The target is a GyrI-like domain-containing protein from Allomuricauda.

Target sequence: MNPPKIIDLPQTELVGIRIHTTLAKNETRALWGRFQKLLIALGISREIEKYYIQIFGAATTISNMSPNTEFEKWAAVESKHLPEISKEMETITLSGKYAIFIHKGLPSDFPKTAAYIYREWLPNSGFTVDHRPHFEIMPPNYSPVDPNTEEEVLVPLK

Starting binder sequence: MTDKEKYEYVMKEARAFKEAGIPASIGLQQSINGLEEEGASPELIAELEKARDRYMAEEEAAQQ

Folding the sequences together gives this model.
Amino acid sequence: MNPPKIIDLPQTELVGIRIHTTLAKNETRALWGRFQKLLIALGISREIEKYYIQIFGAATTISNMSPNTEFEKWAAVESKHLPEISKEMETITLSGKYAIFIHKGLPSDFPKTAAYIYREWLPNSGFTVDHRPHFEIMPPNYSPVDPNTEEEVLVPLK
Amino acid sequence: MTDKEKYEYVMKEARAFKEAGIPASIGLQQSINGLEEEGASPELIAELEKARDRYMAEEEAAQQ
Repeated sequence: MNPPKIIDLPQTELVGIRIHTTLAKNETRALWGRFQKLLIALGISREIEKYYIQIFGAATTISNMSPNTEFEKWAAVESKHLPEISKEMETITLSGKYAIFIHKGLPSDFPKTAAYIYREWLPNSGFTVDHRPHFEIMPPNYSPVDPNTEEEVLVPLK
Repeated sequence: MTDKEKYEYVMKEARAFKEAGIPASIGLQQSINGLEEEGASPELIAELEKARDRYMAEEEAAQQ
């Protein structure tokens, strides 16, 4: 696993839809499907990057999480791609210091990437995780059945 | 990979998460969700969910 790139993300305005979900009652596929339908209905090119955003409560830690812990999840694109915000969509802004990791492979392999981030890199990095949103950037050609697909995984740093 | 091989791989990864201070049930659930996205068989998912439930019960008891 390659070490991350560390960036200071400029203020980035996104527009999308959100849900409250848990890992066990995972509504991600439904969220993704609804968002793709909205983009198609609005005539927006699907050849753009998509953002998946996770927002955890302030009391949530890695050690006290369970599959039933609730969190907020968004599917979004940069606001520059939409001239008007649909009534079905909301806005969110991302900014600040992030570590960018690359996950290459199937979704079921993601725990290996997460283990590297939290077990190996973070403890030895001198950084701590900030309470800003965690997110992934999905390229236009992302496919959950392609073992060579890549996505960016962004972890907020203090 | 066969379903049996996928099951054993996922279970190994869940134990590795536990070593990192991450509840094994969280690692299992992430693997289950990924396998569902990939179109894995309902039978494999059901077996992994049984394993996840056992870890959740152990973890909840340990937090007493």

All structures and mutational effects described here come from computation, and none has been measured experimentally.

## Design 1: E37D

E37D leaves predicted affinity essentially unchanged. In the binder's second helix, Glu37 lies against target Pro107 and Pro144, whereas the shorter Asp gives up these contacts for a salt bridge with target Arg29. Binder Ala16 also loses its backbone hydrogen bond to target Arg119. Gains and losses appear to cancel, and the starting design remains the parent, on which the next mutation is made.

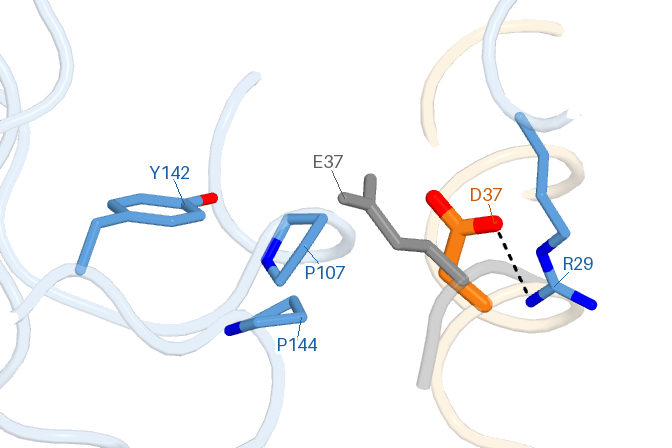
E37D, with the old side chain in gray, the new one in orange and target Arg29, Pro107, Tyr142 and Pro144 in blue. Here and below, any dashes link polar atoms that lie close in one sampled model; the description keeps to bonds found in a majority of the models.

## Design 2: L35M

L35M is neutral by the score and is not kept. Leu and Met both rest against target Ser108 from the second helix, so one hydrophobic side chain seems to stand in for the other. A new salt bridge from binder Glu19 to target Arg119 accompanies small losses elsewhere.

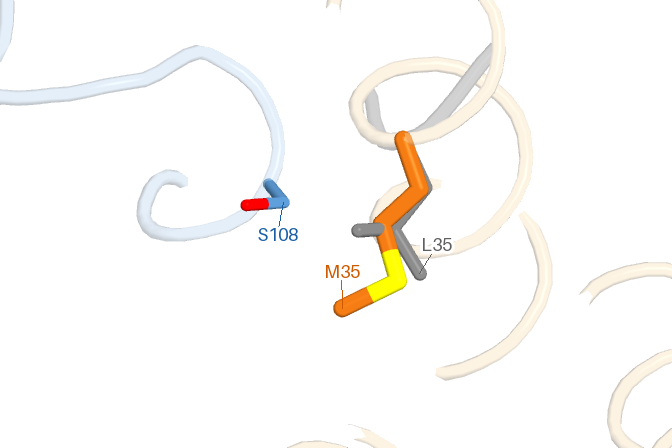
L35M beside target Ser108.

## Design 3: Y9F

Y9F ranks level with the parent, which is retained. Tyr9, in the binder's first helix, only grazes target Asp109 and Lys112, and Phe keeps a marginal contact with Asp109. The hydroxyl probably contributes little in this background.

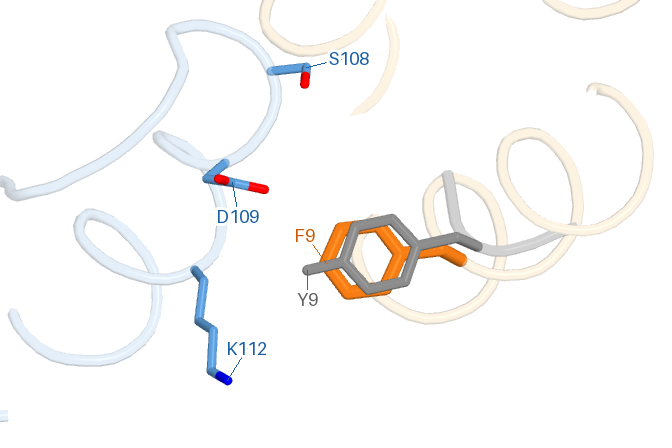
Y9F near target Ser108, Asp109 and Lys112.

## Design 4: Q29M

Q29M is expected to hurt binding and is discarded. Met occupies the same site as binder Gln29, between the second helix and target Leu23, Ala24 and Pro67. Although binder Glu38 loses some packing with target Ser108, the local contacts offer no explanation for the decline.

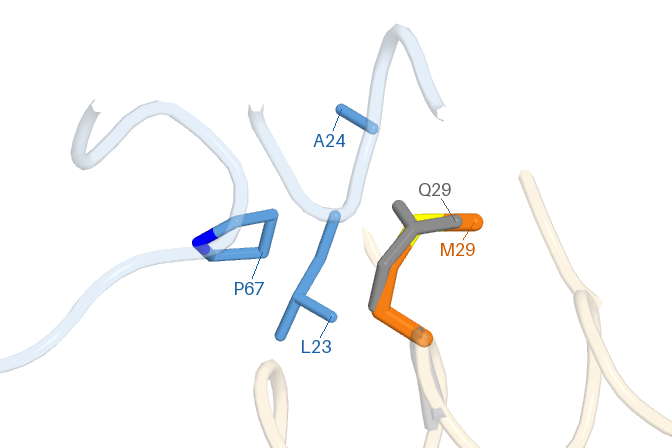
Q29M with target Leu23, Ala24 and Pro67.

## Design 5: E13F

With E13F, predicted affinity increases. Glu13, in the first helix, hardly reaches target Lys112, whereas Phe lies against both Pro111 and Lys112. An aromatic ring suits the nonpolar surfaces of a proline ring and a lysine's aliphatic stem, which plausibly explains the gain. Binder Tyr9 also acquires a hydrogen bond to target Asp109, while the Ala16 bond to target Arg119 disappears. This design becomes the parent.

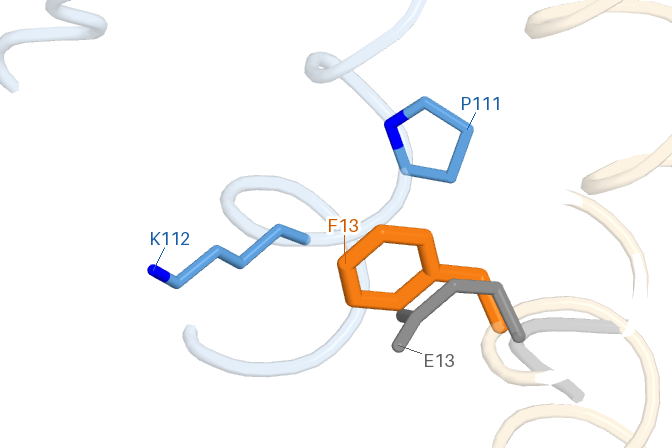
E13F with target Pro111 and Lys112.

## Design 6: G27E

G27E is disfavored by the calculation and is dropped. Glu makes fuller contact with target Pro111 than Gly27 does from the second helix, but binder Phe17 loses its hold on that proline, and binder Ile22 no longer meets target Tyr118. A long, charged side chain probably intrudes on nonpolar packing here.

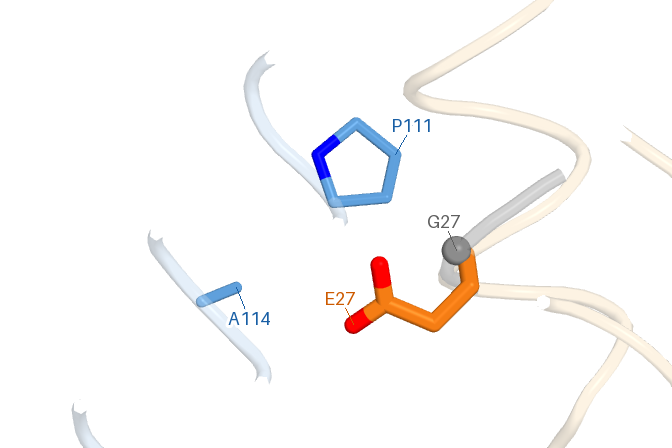
G27E near target Pro111 and Ala114.

## Design 7: E37D

E37D, now on the Phe13 parent, again makes no appreciable difference to the ranking. Asp37 exchanges contact with target Pro144 for the salt bridge to target Arg29, apparently an even trade. The parent keeps Glu37.

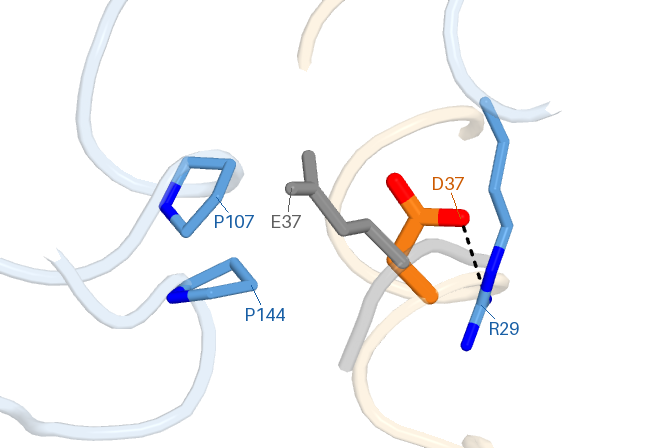
E37D with target Arg29, Pro107 and Pro144.

## Design 8: F13Y/I26V/Q29L/N33S

F13Y/I26V/Q29L/N33S ranks far lower than the parent and is rejected. Tyr13 keeps target Lys112 but loses Pro111. The smaller Val26 retains target Leu23 and Ser66 but no longer reaches Met65 or Pro67, while Leu29 preserves the contacts of binder Gln29. Ser33 forms a backbone hydrogen bond to target Arg29, but lacks the bond that Asn33 makes to the target's Leu23 backbone.

Binder Pro23 and Ser25 also lose contact with target Ser63 and Pro67, respectively. This side of the interface seems to loosen broadly, although no single mutation can be blamed.

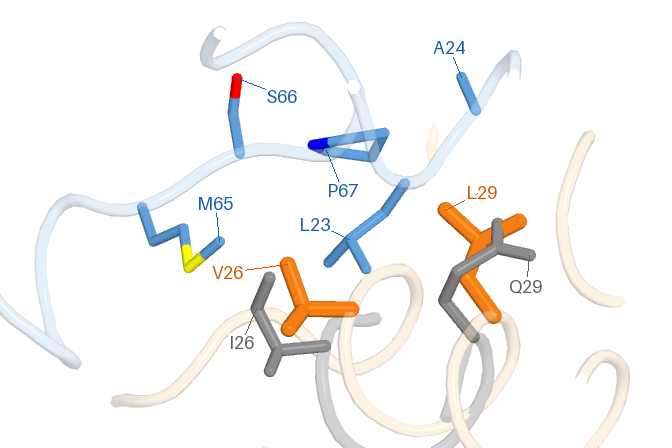
I26V and Q29L with target Leu23, Ala24, Met65, Ser66 and Pro67.

## Design 9: Q30L

Q30L is superior by the score and is carried forward. Gln30, in the middle of the second helix, contacts target Pro111, and Leu keeps this contact while also reaching target Leu23. The likely benefit is that a hydrophobic side chain replaces a polar amide and spans two nonpolar residues from separate target helices.

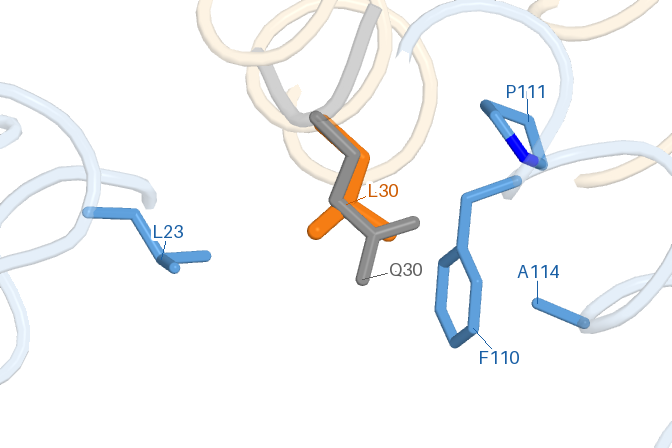
Q30L among target Leu23, Phe110, Pro111 and Ala114.

## Design 10: G34K

Predicted affinity decreases with G34K, so Gly34 stays. This second-helix glycine makes only glancing contact with target Pro107 and Ser108, whereas Lys presses against Pro107 and Phe110. The added contact may come at the cost of fitting a long, positively charged side chain into a confined, nonpolar site.

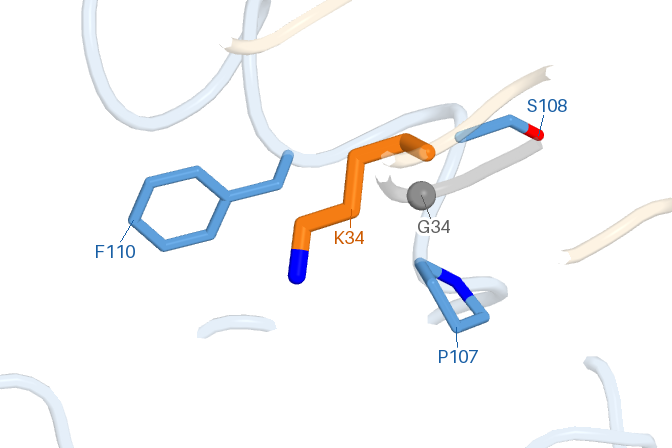
G34K with target Pro107, Ser108 and Phe110.

## Design 11: F13L/E19M/E37Q/E38I

F13L/E19M/E37Q/E38I scores about as well as the parent and is not adopted. Leu13 retains target Pro111 but loses Lys112, while Met19 lies along target Arg119, which Glu19 scarcely meets. Gln37 stays against target Pro107 and Pro144 without the backbone hydrogen bond to Arg29. Ile38 covers target Leu106, Pro107 and Ser108, but cannot reproduce the hydrogen bonds from Glu38 to Ser108. New nonpolar contact may offset the lost polar interactions, though the individual effects cannot be separated.

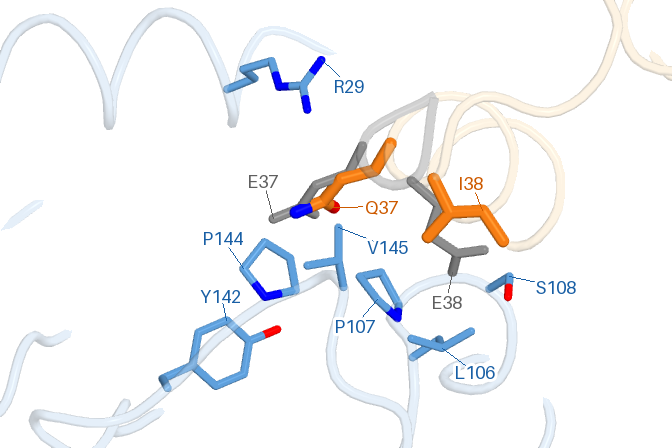
E38I and E37Q near target Arg29, Leu106, Pro107, Ser108 and Pro144.

## Design 12: L35I

L35I is inferior by the score and is set aside. Ile contacts target Ser108 just as Leu does, so the contacts leave the result unexplained. Since Met is tolerated, one possibility is that the β-branched Ile sits less comfortably in the binder's helix.

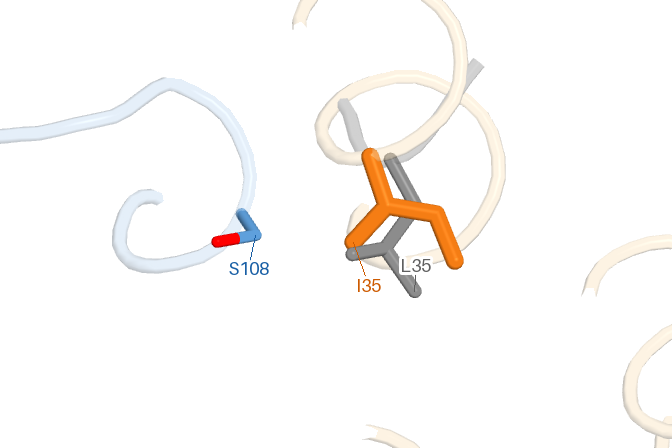
L35I beside target Ser108.

## Design 13: N33D

N33D is expected to hurt binding greatly and is not retained. Asp still touches target Asn26, but the hydrogen bond from the binder's second helix to the backbone of target Leu23 is gone. The Asn amide can donate to a backbone carbonyl, which a carboxylate of nearly identical shape cannot do. Loss of this bond, compounded by the new charge, is the probable cause, and the same bond is missing with Ser33 in design 8.

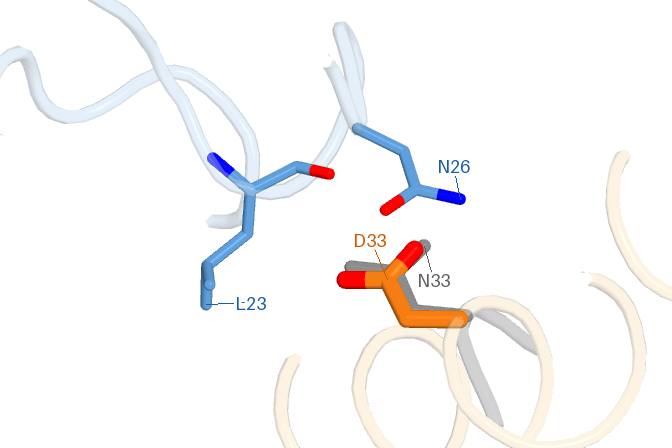
N33D with target Leu23 and Asn26.

## Design 14: F13Y

F13Y alone has no clear effect on predicted affinity, and Phe13 is kept. Tyr maintains the contacts with target Pro111 and Lys112 and extends to Ala115. Either aromatic ring therefore seems adequate, which suggests that the large decline in design 8 arises mainly from its other mutations.

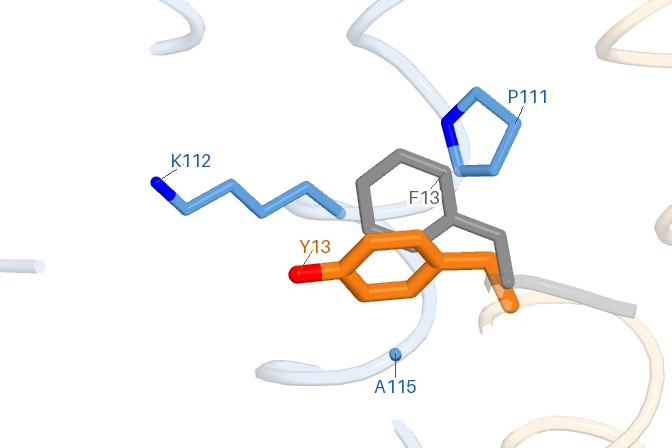
F13Y with target Pro111, Lys112 and Ala115.

## Design 15: G27D

G27D ranks lower than the parent and is abandoned. Where Gly27 merely brushes target Pro111, Asp forms a salt bridge with target Arg119. As with Glu at this position, however, binder Phe17 is separated from Pro111, and binder Glu36 also loses a hydrogen bond to target Asn26. The salt bridge apparently does not compensate for the disturbed packing.

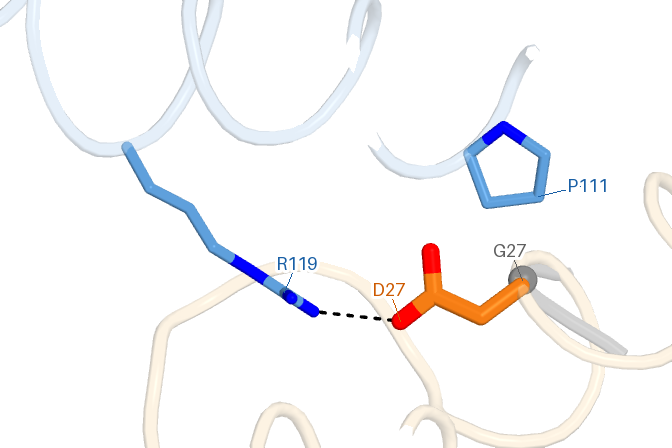
G27D with target Pro111 and Arg119.

## Design 16: S25M

S25M is strongly disfavored by the calculation, and the parent stands. Ser25, near the start of the second helix, lies against target Pro67, and Met adds contact with Ser66. These contacts do not account for so large a penalty, although a bulky side chain may fit poorly against this target loop.

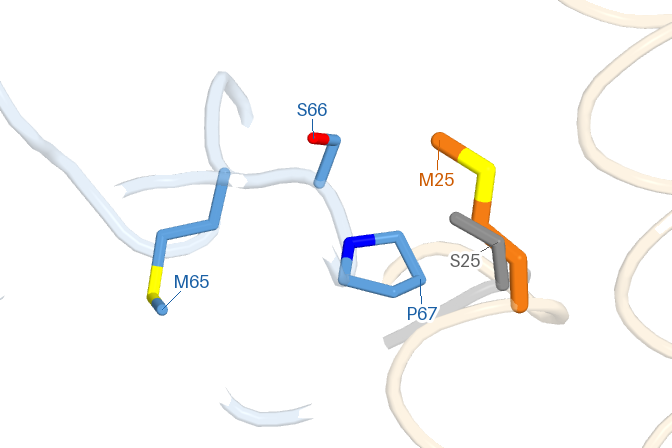
S25M beside target Met65, Ser66 and Pro67.

## Design 17: E38K

E38K decreases predicted affinity and is discarded. At the far end of the second helix, Glu38 rests on target Leu106 and Pro107 and hydrogen-bonds to both the backbone and the side chain of Ser108. Lys cannot accept hydrogen bonds through its side chain and retains only Leu106, while binder Leu35 also loses target Ser108. Ile38 lacks these bonds too in design 11, but its more extensive packing or the accompanying mutations may compensate.

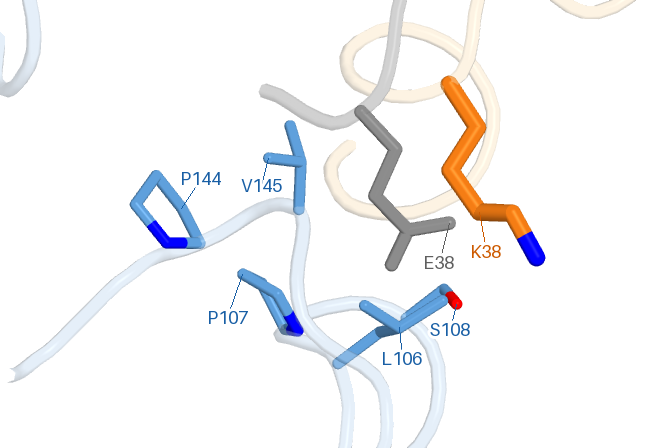
E38K near target Leu106, Pro107, Ser108, Pro144 and Val145.

## Design 18: A16V/G27A/E36K/E37D

A16V/G27A/E36K/E37D is favored by the calculation and replaces the parent. Val16 lies against target Arg119, where Ala16 has no stable contact, and Ala27 settles onto target Pro111 without displacing binder Phe17. Lys36 gives up the hydrogen bonds of Glu36 to target Asn26 and Arg29. Asp37 leaves target Pro107 and Pro144, keeping a backbone hydrogen bond to Arg29 and adding the salt bridge. Binder Ser31 also gains a hydrogen bond to the target's Ser108 backbone.

Because E37D alone is neutral on earlier parents, the small nonpolar additions are plausible contributors, but no variant isolates them.

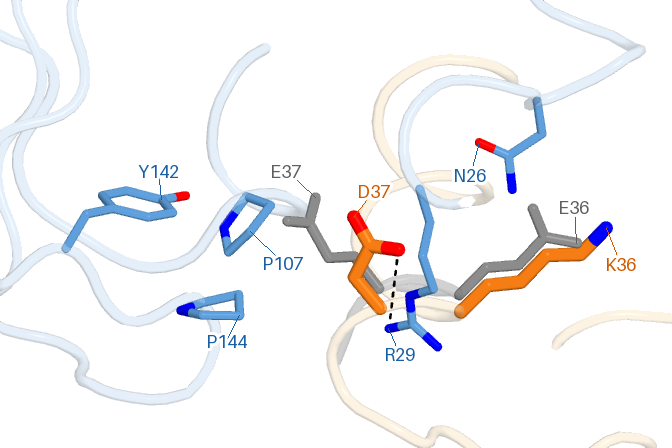
E37D and E36K near target Asn26, Arg29, Pro107, Tyr142 and Pro144.

## The final design and the target's preferences

Design 18 is the best overall. It carries E13F/A16V/G27A/Q30L/E36K/E37D, ranks far higher than the starting design and has a confidently predicted interface.

Final binder sequence: MTDKEKYEYVMKFARVFKEAGIPASIALQLSINGLKDEGASPELIAELEKARDRYMAEEEAAQQ

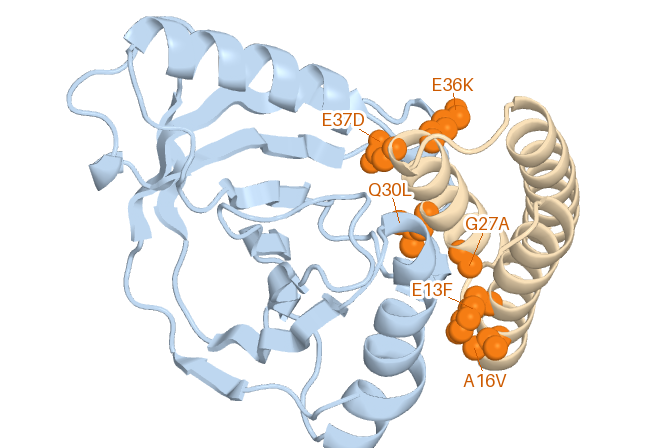
The final complex, with the target in pale blue, the binder in pale orange and the mutated side chains as orange spheres.

The predictions favor nonpolar coverage of the target around Pro111, with an aromatic residue at binder position 13, Phe17 beside it and Leu30 reaching across to target Leu23. Val16 and Ala27 fit this pattern, although their support comes only from a combined design. Binder Ile26, Gln29 and a small Ser25 are best retained against the target surface around Leu23 and Pro67.

Among polar contacts, the calculations most clearly favor a hydrogen-bond donor, Asn, at binder position 33 for the target's Leu23 backbone. They also prefer Glu38 to Lys facing target Ser108, while position 37 accepts either acidic residue. They disfavor acidic side chains at binder positions 27 and 33, Lys at 34, Met at 25 or 29, and Ile at 35. Additional contacts and salt bridges do not reliably raise predicted affinity, and the best-supported single changes place hydrophobic side chains on nonpolar target surface.